# Antibody Fv variants against a Vulcanisaeta UPF0033 domain-containing protein

The target is a UPF0033 domain-containing protein from Vulcanisaeta, or possibly one domain of it: MRVGELTVDLRGIGCPYGSTLAIQNFRDAPVGSVITFILDDEECYLTLKRLFPLLGQRVIKTEEQNKVYKLSVLKVRFF

Starting Fv, numbered sequentially along each chain: VH: QVQLVQSGAEVKKPGASVKVSCKAFGYNFTSYWIHWVRQAPGQGLEWVGWINPKSGLTNYAQKFQGRVTMTRDTSISTAYMELSRLRSDDTAVYYCARLDNSPYAIDIWGQGTMVTVSS VL: DIQMTQSPSSVSASVGDRVTIACRASESISNRLNWYQQRPGKAPQLLIYAASNLHSGVPSRFSGSGSGTDFTLTINSLQPEDFATYYCQQYQMLPLTFGGGTKLEIK

Structure prediction before any mutation:
């Protein structure tokens, strides 16, 4: 696993499978990494936007444009 | 040979700012995060923050939030740390350091830059 | 923040002695602990990573152990060049934090 920036494209995937994939990819990243999730399901996006802070992580950027949602999360701690 | 070379010692008055440079040699500068760690005289190591040289993304220790700015110029493989509104308790050696992921550890340190803040 | 507590703060020992330095984390950090050696007037250098793995070029007289909250660095057969301050550092979570250091003095 590498500290860095990773993009995970979840378009075409709804929840709960989308959130499972998001958490799996995020869990594998080392502390200090930023992972950006690209979604087209608003409900899944809002779920992840709430979930990552509850896991003790930091949402550092969001983008909502043309039915595409981007969520950038800093991995603050291993879990 | 892989190394980080820092700018020279600085003497500043309270309220001023200082900008320390850190030039990378012998490796791909944008592939590793740069951490800044300081050490007051006779004291231990204190993390200041980090920068991702590829994107410019930063994270600062809460203690320094609002007073520190970390930047880089990828064209010359150089990272910068600027600390503003200096106080006497900012007197320290400031290190830049490379974080490796395999293993997750700081494996290359700059030589350090002494910043002295005195009236 | 995860606080790292080192003990002792200083120790005096003779060449050839075995020295053990302790590091305790305020919460579990698994094995996510590094040790650094800082000789007088020099930058720190990586000594041990992931609690127990020697960094390249580190003499085998150094060893690390522990997991969870309690960790040790051991130097077998102390040498004159081992005069330094030793720091533990956790990477379980941001901010990365260091122990207060243990200064090793050679008698």
């Amino acid at each position: 696993m590498r500290v860095g920036e990773l993009t995970v494209d979840l378009r075409g995937i709804g929840c709960p499978y989308g959130s499972t994939l998001a958490i799996q990819n995020f869990r594998d990243a080392p502390v200090g990494s930023v992972i950006t999730f690209i979604l087209d399901d608003e409900e899944c996006y809002l779920t992840l936007k709430r979930l990552f802070p509850l896991l003790g992580q930091r949402v550092i950027k969001t983008e909502e444009q043309n039915k595409v949602y981007k969520l950038s999360v800093l991995k603050v701690r291993f879990f | 040979q892989v190394q980080l070379v820092q700018s020279g010692a600085e003497v500043k008055k309270p309220g001023a700012s200082v900008k320390v440079s850190c030039k990378a040699f012998g490796y791909n500068f944008t592939s590793y995060w740069i951490h800044w760690v300081r050490q007051a005289p006779g004291q231990g190591l204190e993390w200041v923050g980090w920068i991702n040289p590829k994107s410019g993304l930063t994270n600062y220790a809460q203690k320094f939030q609002g007073r520190v700015t970390m930047t880089r110029d990828t064209s010359i493989s150089t990272a910068y740390m600027e600390l503003s509104r200096l106080r006497s308790d900012d007197t320290a050696v400031y290190y830049c350091a490379r974080l490796d992921n395999s293993p997750y550890a700081i494996d290359i340190w700059g030589q350090g830059t002494m910043v002295t803040v005195s009236s | 923040d995860i606080q790292m507590t080192q003990s002792p703060s200083s120790v005096s020992a003779s060449v050839g002695d075995r020295v053990t330095i302790a590091c305790r984390a305020s919460e579990s950090i698994s094995n996510r602990l590094n040790w650094y050696q800082q000789r007088p007037g020099k930058a720190p250098q990586l000594l041990i990573y992931a609690a127990s793995n020697l960094h390249s070029g580190v003499p085998s007289r150094f060893s690390g152990s522990g997991s969870g909250t309690d960790f040790t660095l051991t130097i077998n057969s102390l040498q004159p060049e081992d005069f330094a301050t030793y720091y533990c550092q956790q990477y379980q979570m941001l901010p990365l934090t260091f122990g207060g250091g243990t200064k090793l003095e050679i008698k």

All structures and binding outcomes here are computed predictions, and none comes from an experiment.

## 1. Light-chain Y91→A + L94→F

Light-chain Y91→A + L94→F ranks worse than the starting design, which remains the current lead. Light-chain F94 keeps the backbone hydrogen bond to target V76 but exchanges target L74 for G32, while light-chain A91 loses a faint contact with target V31. Heavy-chain contacts also rearrange, so the side-chain sizes may matter beyond their own sites.

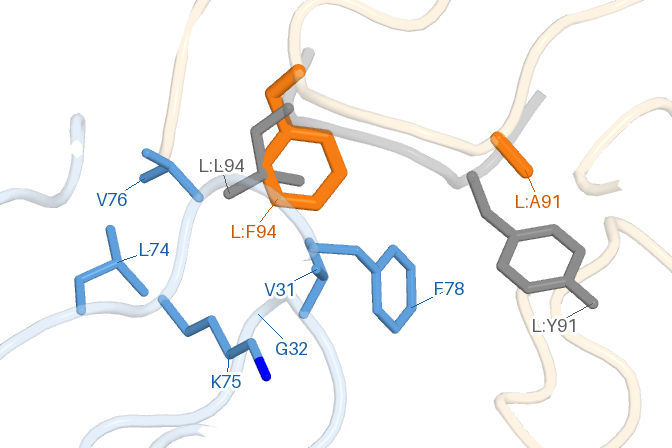
Light-chain Y91→A + L94→F, with old side chains in gray, new ones in orange, and target residues including V31, L74, V76 and F78 in blue. These views use one predicted model apiece and draw its polar contacts as dashes; only those that persist from model to model count as bonds in the text.

## 2. Heavy-chain N59→L + N101→D

Predicted affinity rises with heavy-chain N59→L + N101→D, and this variant becomes the current lead. Heavy-chain D101 retains the asparagine's contacts with target M1, R2 and P30 and also reaches target V3, hydrogen-bonding to its backbone. Heavy-chain L59 only grazes target R58. A carboxylate accepts backbone hydrogen bonds well, which could explain the gain, but this variant does not separate the mutations.

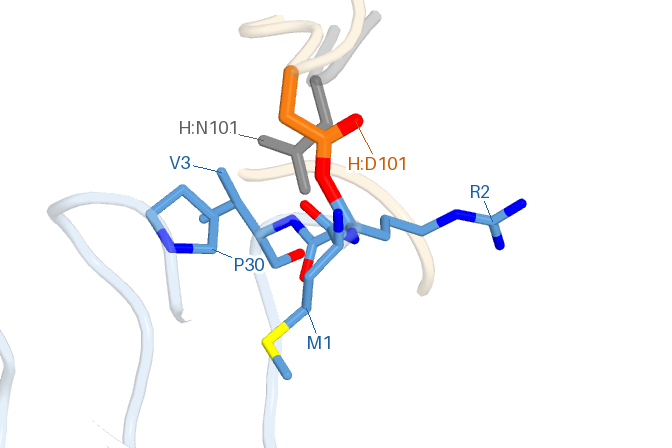
Heavy-chain N101→D beside target M1, R2, V3 and P30.

## 3. Heavy-chain L99→Y

Heavy-chain L99→Y is predicted to bind worse than the current lead. The leucine rests against target V3, whereas the tyrosine only brushes target P30. Heavy-chain Y104 also loses its contacts with target V3 and V31, including the hydrogen bond to the latter. The larger ring probably disturbs this neighbor within CDR-H3.

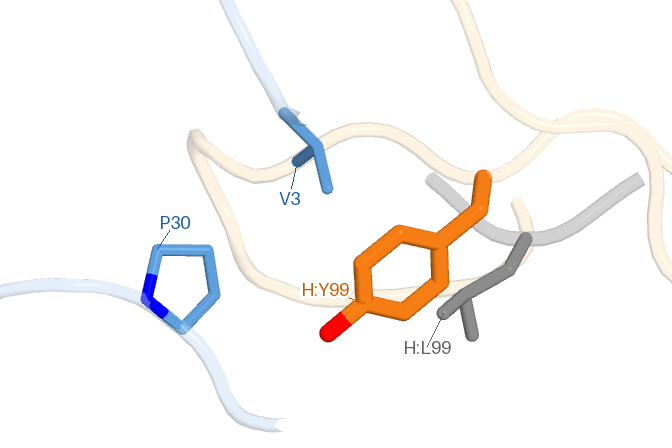
Heavy-chain L99→Y with target V3 and P30.

## 4. Heavy-chain L59→F + Y104→F + light-chain R32→L

With heavy-chain L59→F + Y104→F + light-chain R32→L, predicted affinity falls sharply. Lacking a hydroxyl, heavy-chain F104 loses the hydrogen bond to the target V31 backbone and stays against target P30 alone. Heavy-chain F59 settles against target R58 and L74, and light-chain L32 still meets target F78. The missing hydroxyl is a plausible cause, though it is not tested alone.

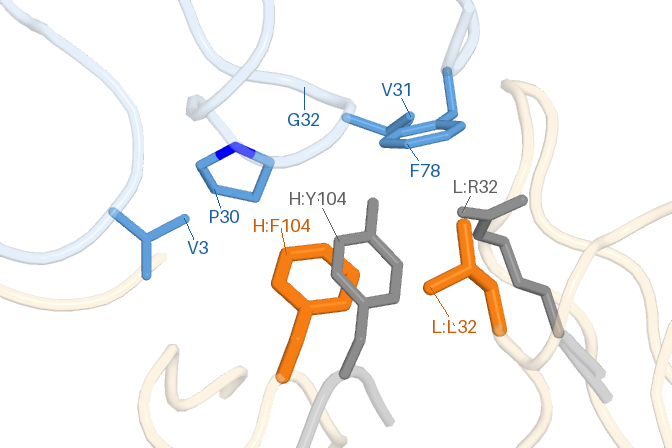
Heavy-chain Y104→F and light-chain R32→L with target V3, P30, V31 and F78.

## 5. Heavy-chain Y104→L + light-chain Q92→L

Heavy-chain Y104→L + light-chain Q92→L ranks far worse. In the current lead, these residues hydrogen-bond to the backbone of target V31 and F78, respectively, which leucine side chains cannot do. The variant cannot be placed reliably on the target, so any explanation rests on the old contacts alone.

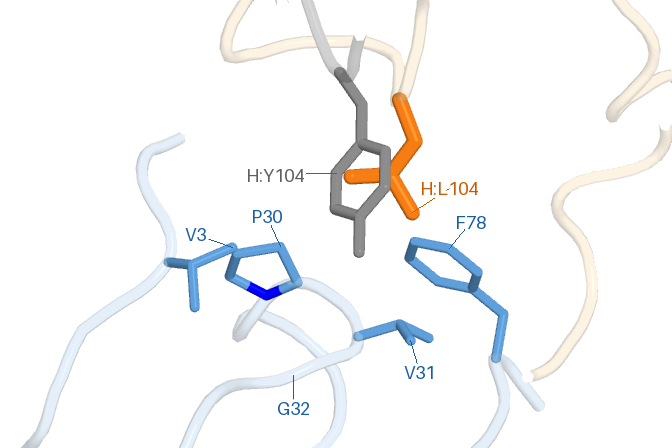
Heavy-chain Y104→L with target V3, P30, V31, G32 and F78.

## 6. Light-chain M93→E

Light-chain M93→E leaves predicted affinity essentially unchanged and is not carried forward. The glutamate lies against target R77, as the methionine does, and adds a salt bridge. Meanwhile, heavy-chain D101 loses its hydrogen bonds to the backbone of target R2 and V3. Those losses, or the cost of stripping water from the charges, may cancel the benefit.

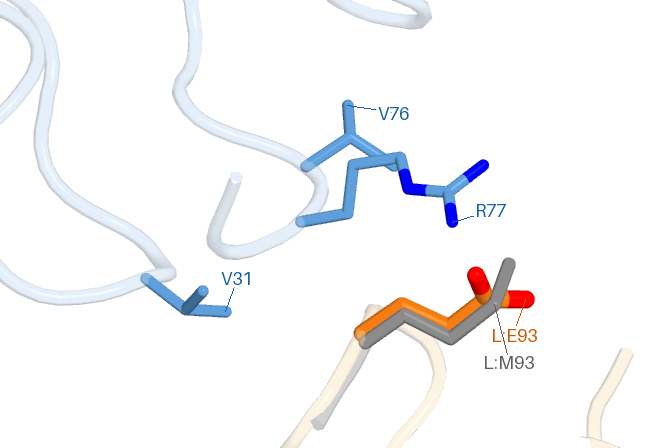
Light-chain M93→E near target V31, V76 and R77.

## 7. Heavy-chain P103→I + I106→F + light-chain M93→A

Heavy-chain P103→I + I106→F + light-chain M93→A is predicted to bind better, and all three mutations enter the current lead. Neither heavy-chain position touches the target consistently, before or after, and light-chain A93 simply keeps the contact with target R77. The contacts do not explain the gain, although a change in CDR-H3 shape or flexibility is possible.

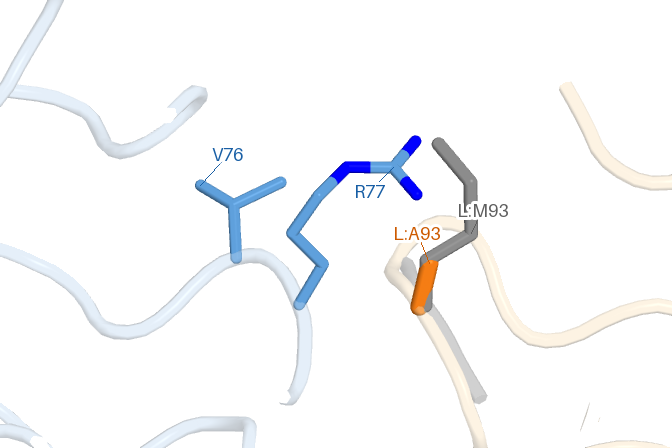
Light-chain M93→A beside target V76 and R77.

## 8. Heavy-chain L57→I + Y104→Q

Predicted affinity falls steeply with heavy-chain L57→I + Y104→Q. Heavy-chain I57 keeps target E5 but loses V34. Heavy-chain Q104 retains only target P30, giving up V3, V31 and the backbone hydrogen bond. Glutamine can donate such a bond, so its failure here suggests that the tyrosine ring is needed to position the donor.

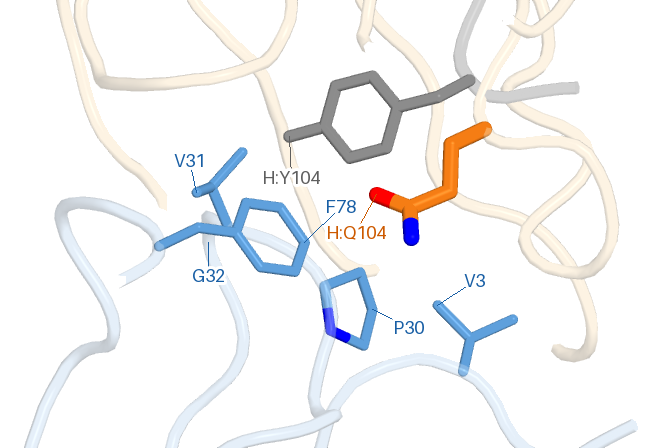
Heavy-chain Y104→Q with target V3, P30, V31, G32 and F78.

## 9. Heavy-chain D101→T + light-chain R32→T

Heavy-chain D101→T + light-chain R32→T ranks far worse. In the current lead, heavy-chain D101 forms a salt bridge with target R2 and hydrogen-bonds to the target V3 backbone. The neutral threonine offers only a hydrogen bond to the target R2 backbone. Light-chain T32 scarcely reaches target F78, so lost charge and lost reach may both contribute.

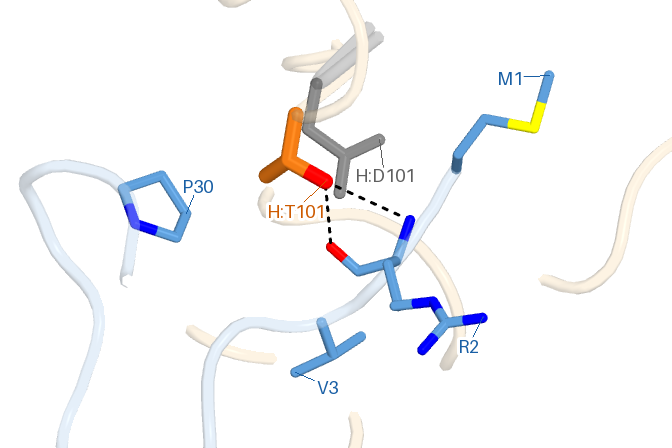
Heavy-chain D101→T beside target M1, R2, V3 and P30.

## 10. Heavy-chain W33→Y

Heavy-chain W33→Y ranks better and is carried into the current lead. The tyrosine covers target V3, G4 and G32, as the tryptophan does, and adds a hydrogen bond to the target G32 backbone. Contact with target L74 passes from light-chain L94 to heavy-chain W50. This gain belongs to a single mutation, probably because it adds a well-placed hydroxyl while preserving aromatic packing.

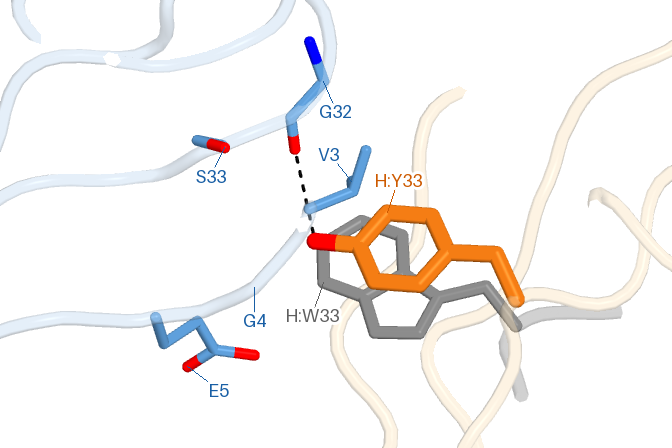
Heavy-chain W33→Y with target V3, G4, E5, G32 and S33.

## 11. Heavy-chain Y33→W + S55→N + L57→V

The variant carrying heavy-chain Y33→W + S55→N + L57→V is predicted to bind far worse. Restoring tryptophan removes the hydrogen bond to target G32. Heavy-chain N55 and V57 only skim target E5, which loses its hydrogen bonds from heavy-chain positions 52 and 55, and the contact with target V34 disappears. A loosened CDR-H2 likely compounds the reversion.

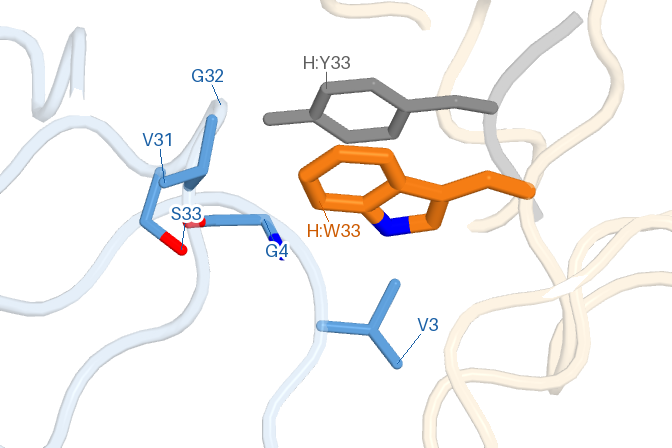
Heavy-chain Y33→W near target V3, G4, V31, G32 and S33.

## 12. Heavy-chain Y33→W + D101→N

With the double reversion heavy-chain Y33→W + D101→N, predicted affinity falls far below that of the current lead. The tryptophan spreads toward target P30 and V31, leaving V3 and losing the hydrogen bond to G32. The asparagine loses the salt bridge to target R2 and only grazes V3. Since asparagine and aspartate are similar in size, charge appears to matter here.

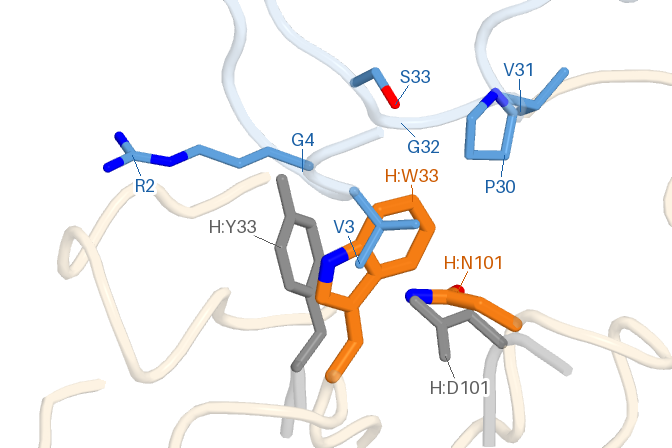
Heavy-chain Y33→W + D101→N with target R2, V3, G4, P30, V31 and G32.

## 13. Heavy-chain S55→N + light-chain L94→V

Heavy-chain S55→N + light-chain L94→V ranks worse. Heavy-chain N55 still hydrogen-bonds to target E5, but heavy-chain N52 and L57 lose their hold on that glutamate, suggesting that the smaller serine better accommodates its neighbors. Light-chain V94 keeps the backbone pairing with target V76 but seems too short to reach target V31.

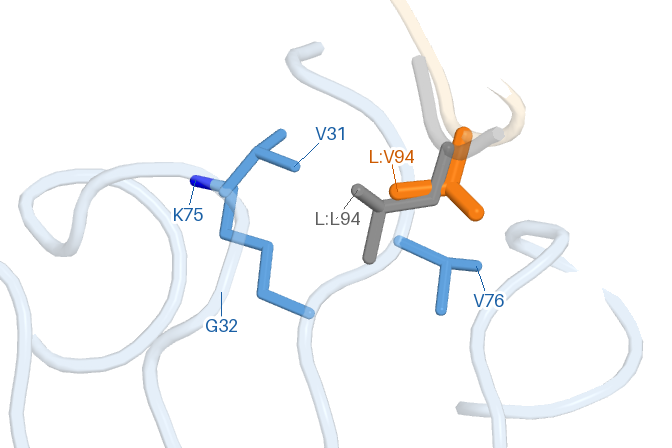
Light-chain L94→V with target V31, G32, K75 and V76.

## 14. Heavy-chain Y33→L + L57→Y + light-chain Q92→L

Heavy-chain Y33→L + L57→Y + light-chain Q92→L is predicted to bind much worse. The Fv shifts on the target. Heavy-chain L33 touches only target V3, while heavy-chain Y57 takes over target G4 and the hydrogen bond to G32. Target E5 loses its hydrogen bonds from heavy-chain N52 and S55, and light-chain L92 keeps only the backbone pairing with target F78. A tyrosine supplied from another loop apparently cannot offset these losses.

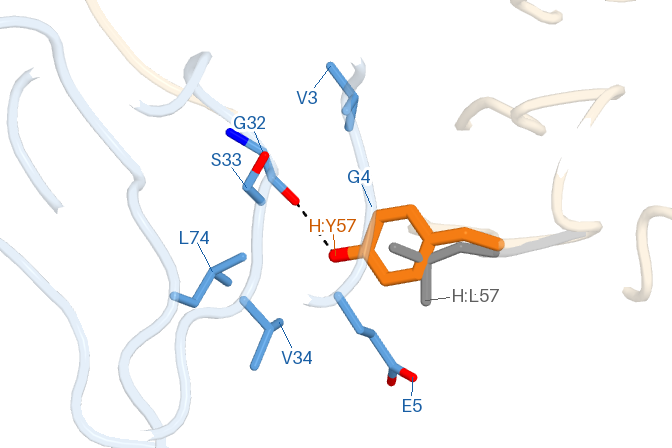
Heavy-chain L57→Y with target V3, G4, E5, G32 and V34, with the old binder superimposed on the new pose.

## 15. Heavy-chain W50→L + D101→L + light-chain E27→R

Predicted affinity falls sharply with heavy-chain W50→L + D101→L + light-chain E27→R. No dependable binding arrangement emerges, so the new contacts are unknown. The mutations remove a ring lying against target G32 and L74, eliminate the acidic partner of target R2, and replace that of target R77 with a potentially repulsive charge. Any of these could contribute.

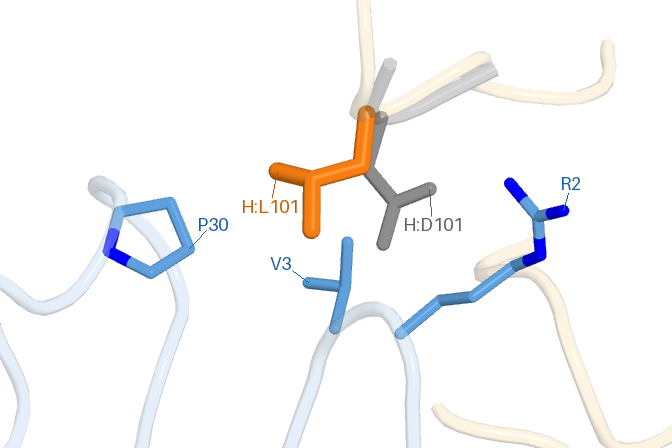
Heavy-chain D101→L with target R2, V3 and P30.

## Final design

Variant 10 is the best overall and ranks far better than the start. It carries heavy-chain W33→Y + N59→L + N101→D + P103→I + I106→F and light-chain M93→A, and its interface is predicted with confidence.

Final sequence: VH: QVQLVQSGAEVKKPGASVKVSCKAFGYNFTSYYIHWVRQAPGQGLEWVGWINPKSGLTLYAQKFQGRVTMTRDTSISTAYMELSRLRSDDTAVYYCARLDDSIYAFDIWGQGTMVTVSS VL: DIQMTQSPSSVSASVGDRVTIACRASESISNRLNWYQQRPGKAPQLLIYAASNLHSGVPSRFSGSGSGTDFTLTINSLQPEDFATYYCQQYQALPLTFGGGTKLEIK

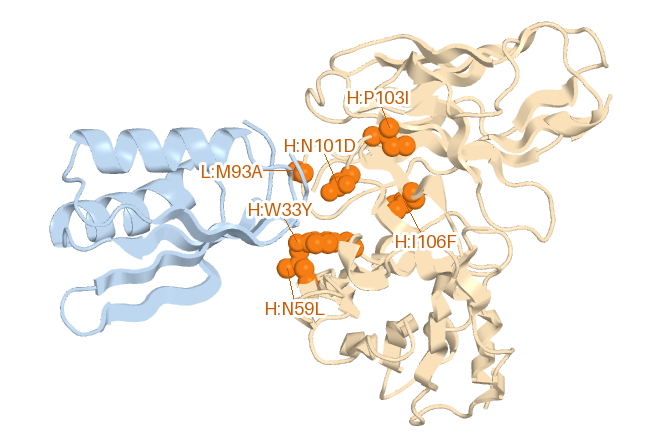
The final complex, with the target in pale blue, the binder in pale orange, and side chains that differ from the start as orange spheres.

## What this target wants from a binder

On the heavy chain, the predictions favor side chains that both pack against the target and hydrogen-bond to its backbone: tyrosine at 33 for target G32, tyrosine at 104 for target V31, and aspartate at 101 for target V3, where it also pairs with R2. They favor keeping heavy-chain N52, S55 and L57 around target E5, with heavy-chain W50 against target L74.

On the light chain, the favored arrangement has Q92 and L94 pairing with the backbone of target F78 and V76, the leucine also reaching target V31. Acidic light-chain E27 faces target R77, and the long light-chain R32 meets target F78. Light-chain position 93 is tolerant, and a salt bridge there brings no predicted gain.

The predictions disfavor tyrosine at heavy-chain 99, as well as variants that replace heavy-chain Y33 or Y104, neutralize heavy-chain D101, or resize light-chain L94. Most of these changes come in combinations, so their individual costs remain uncertain.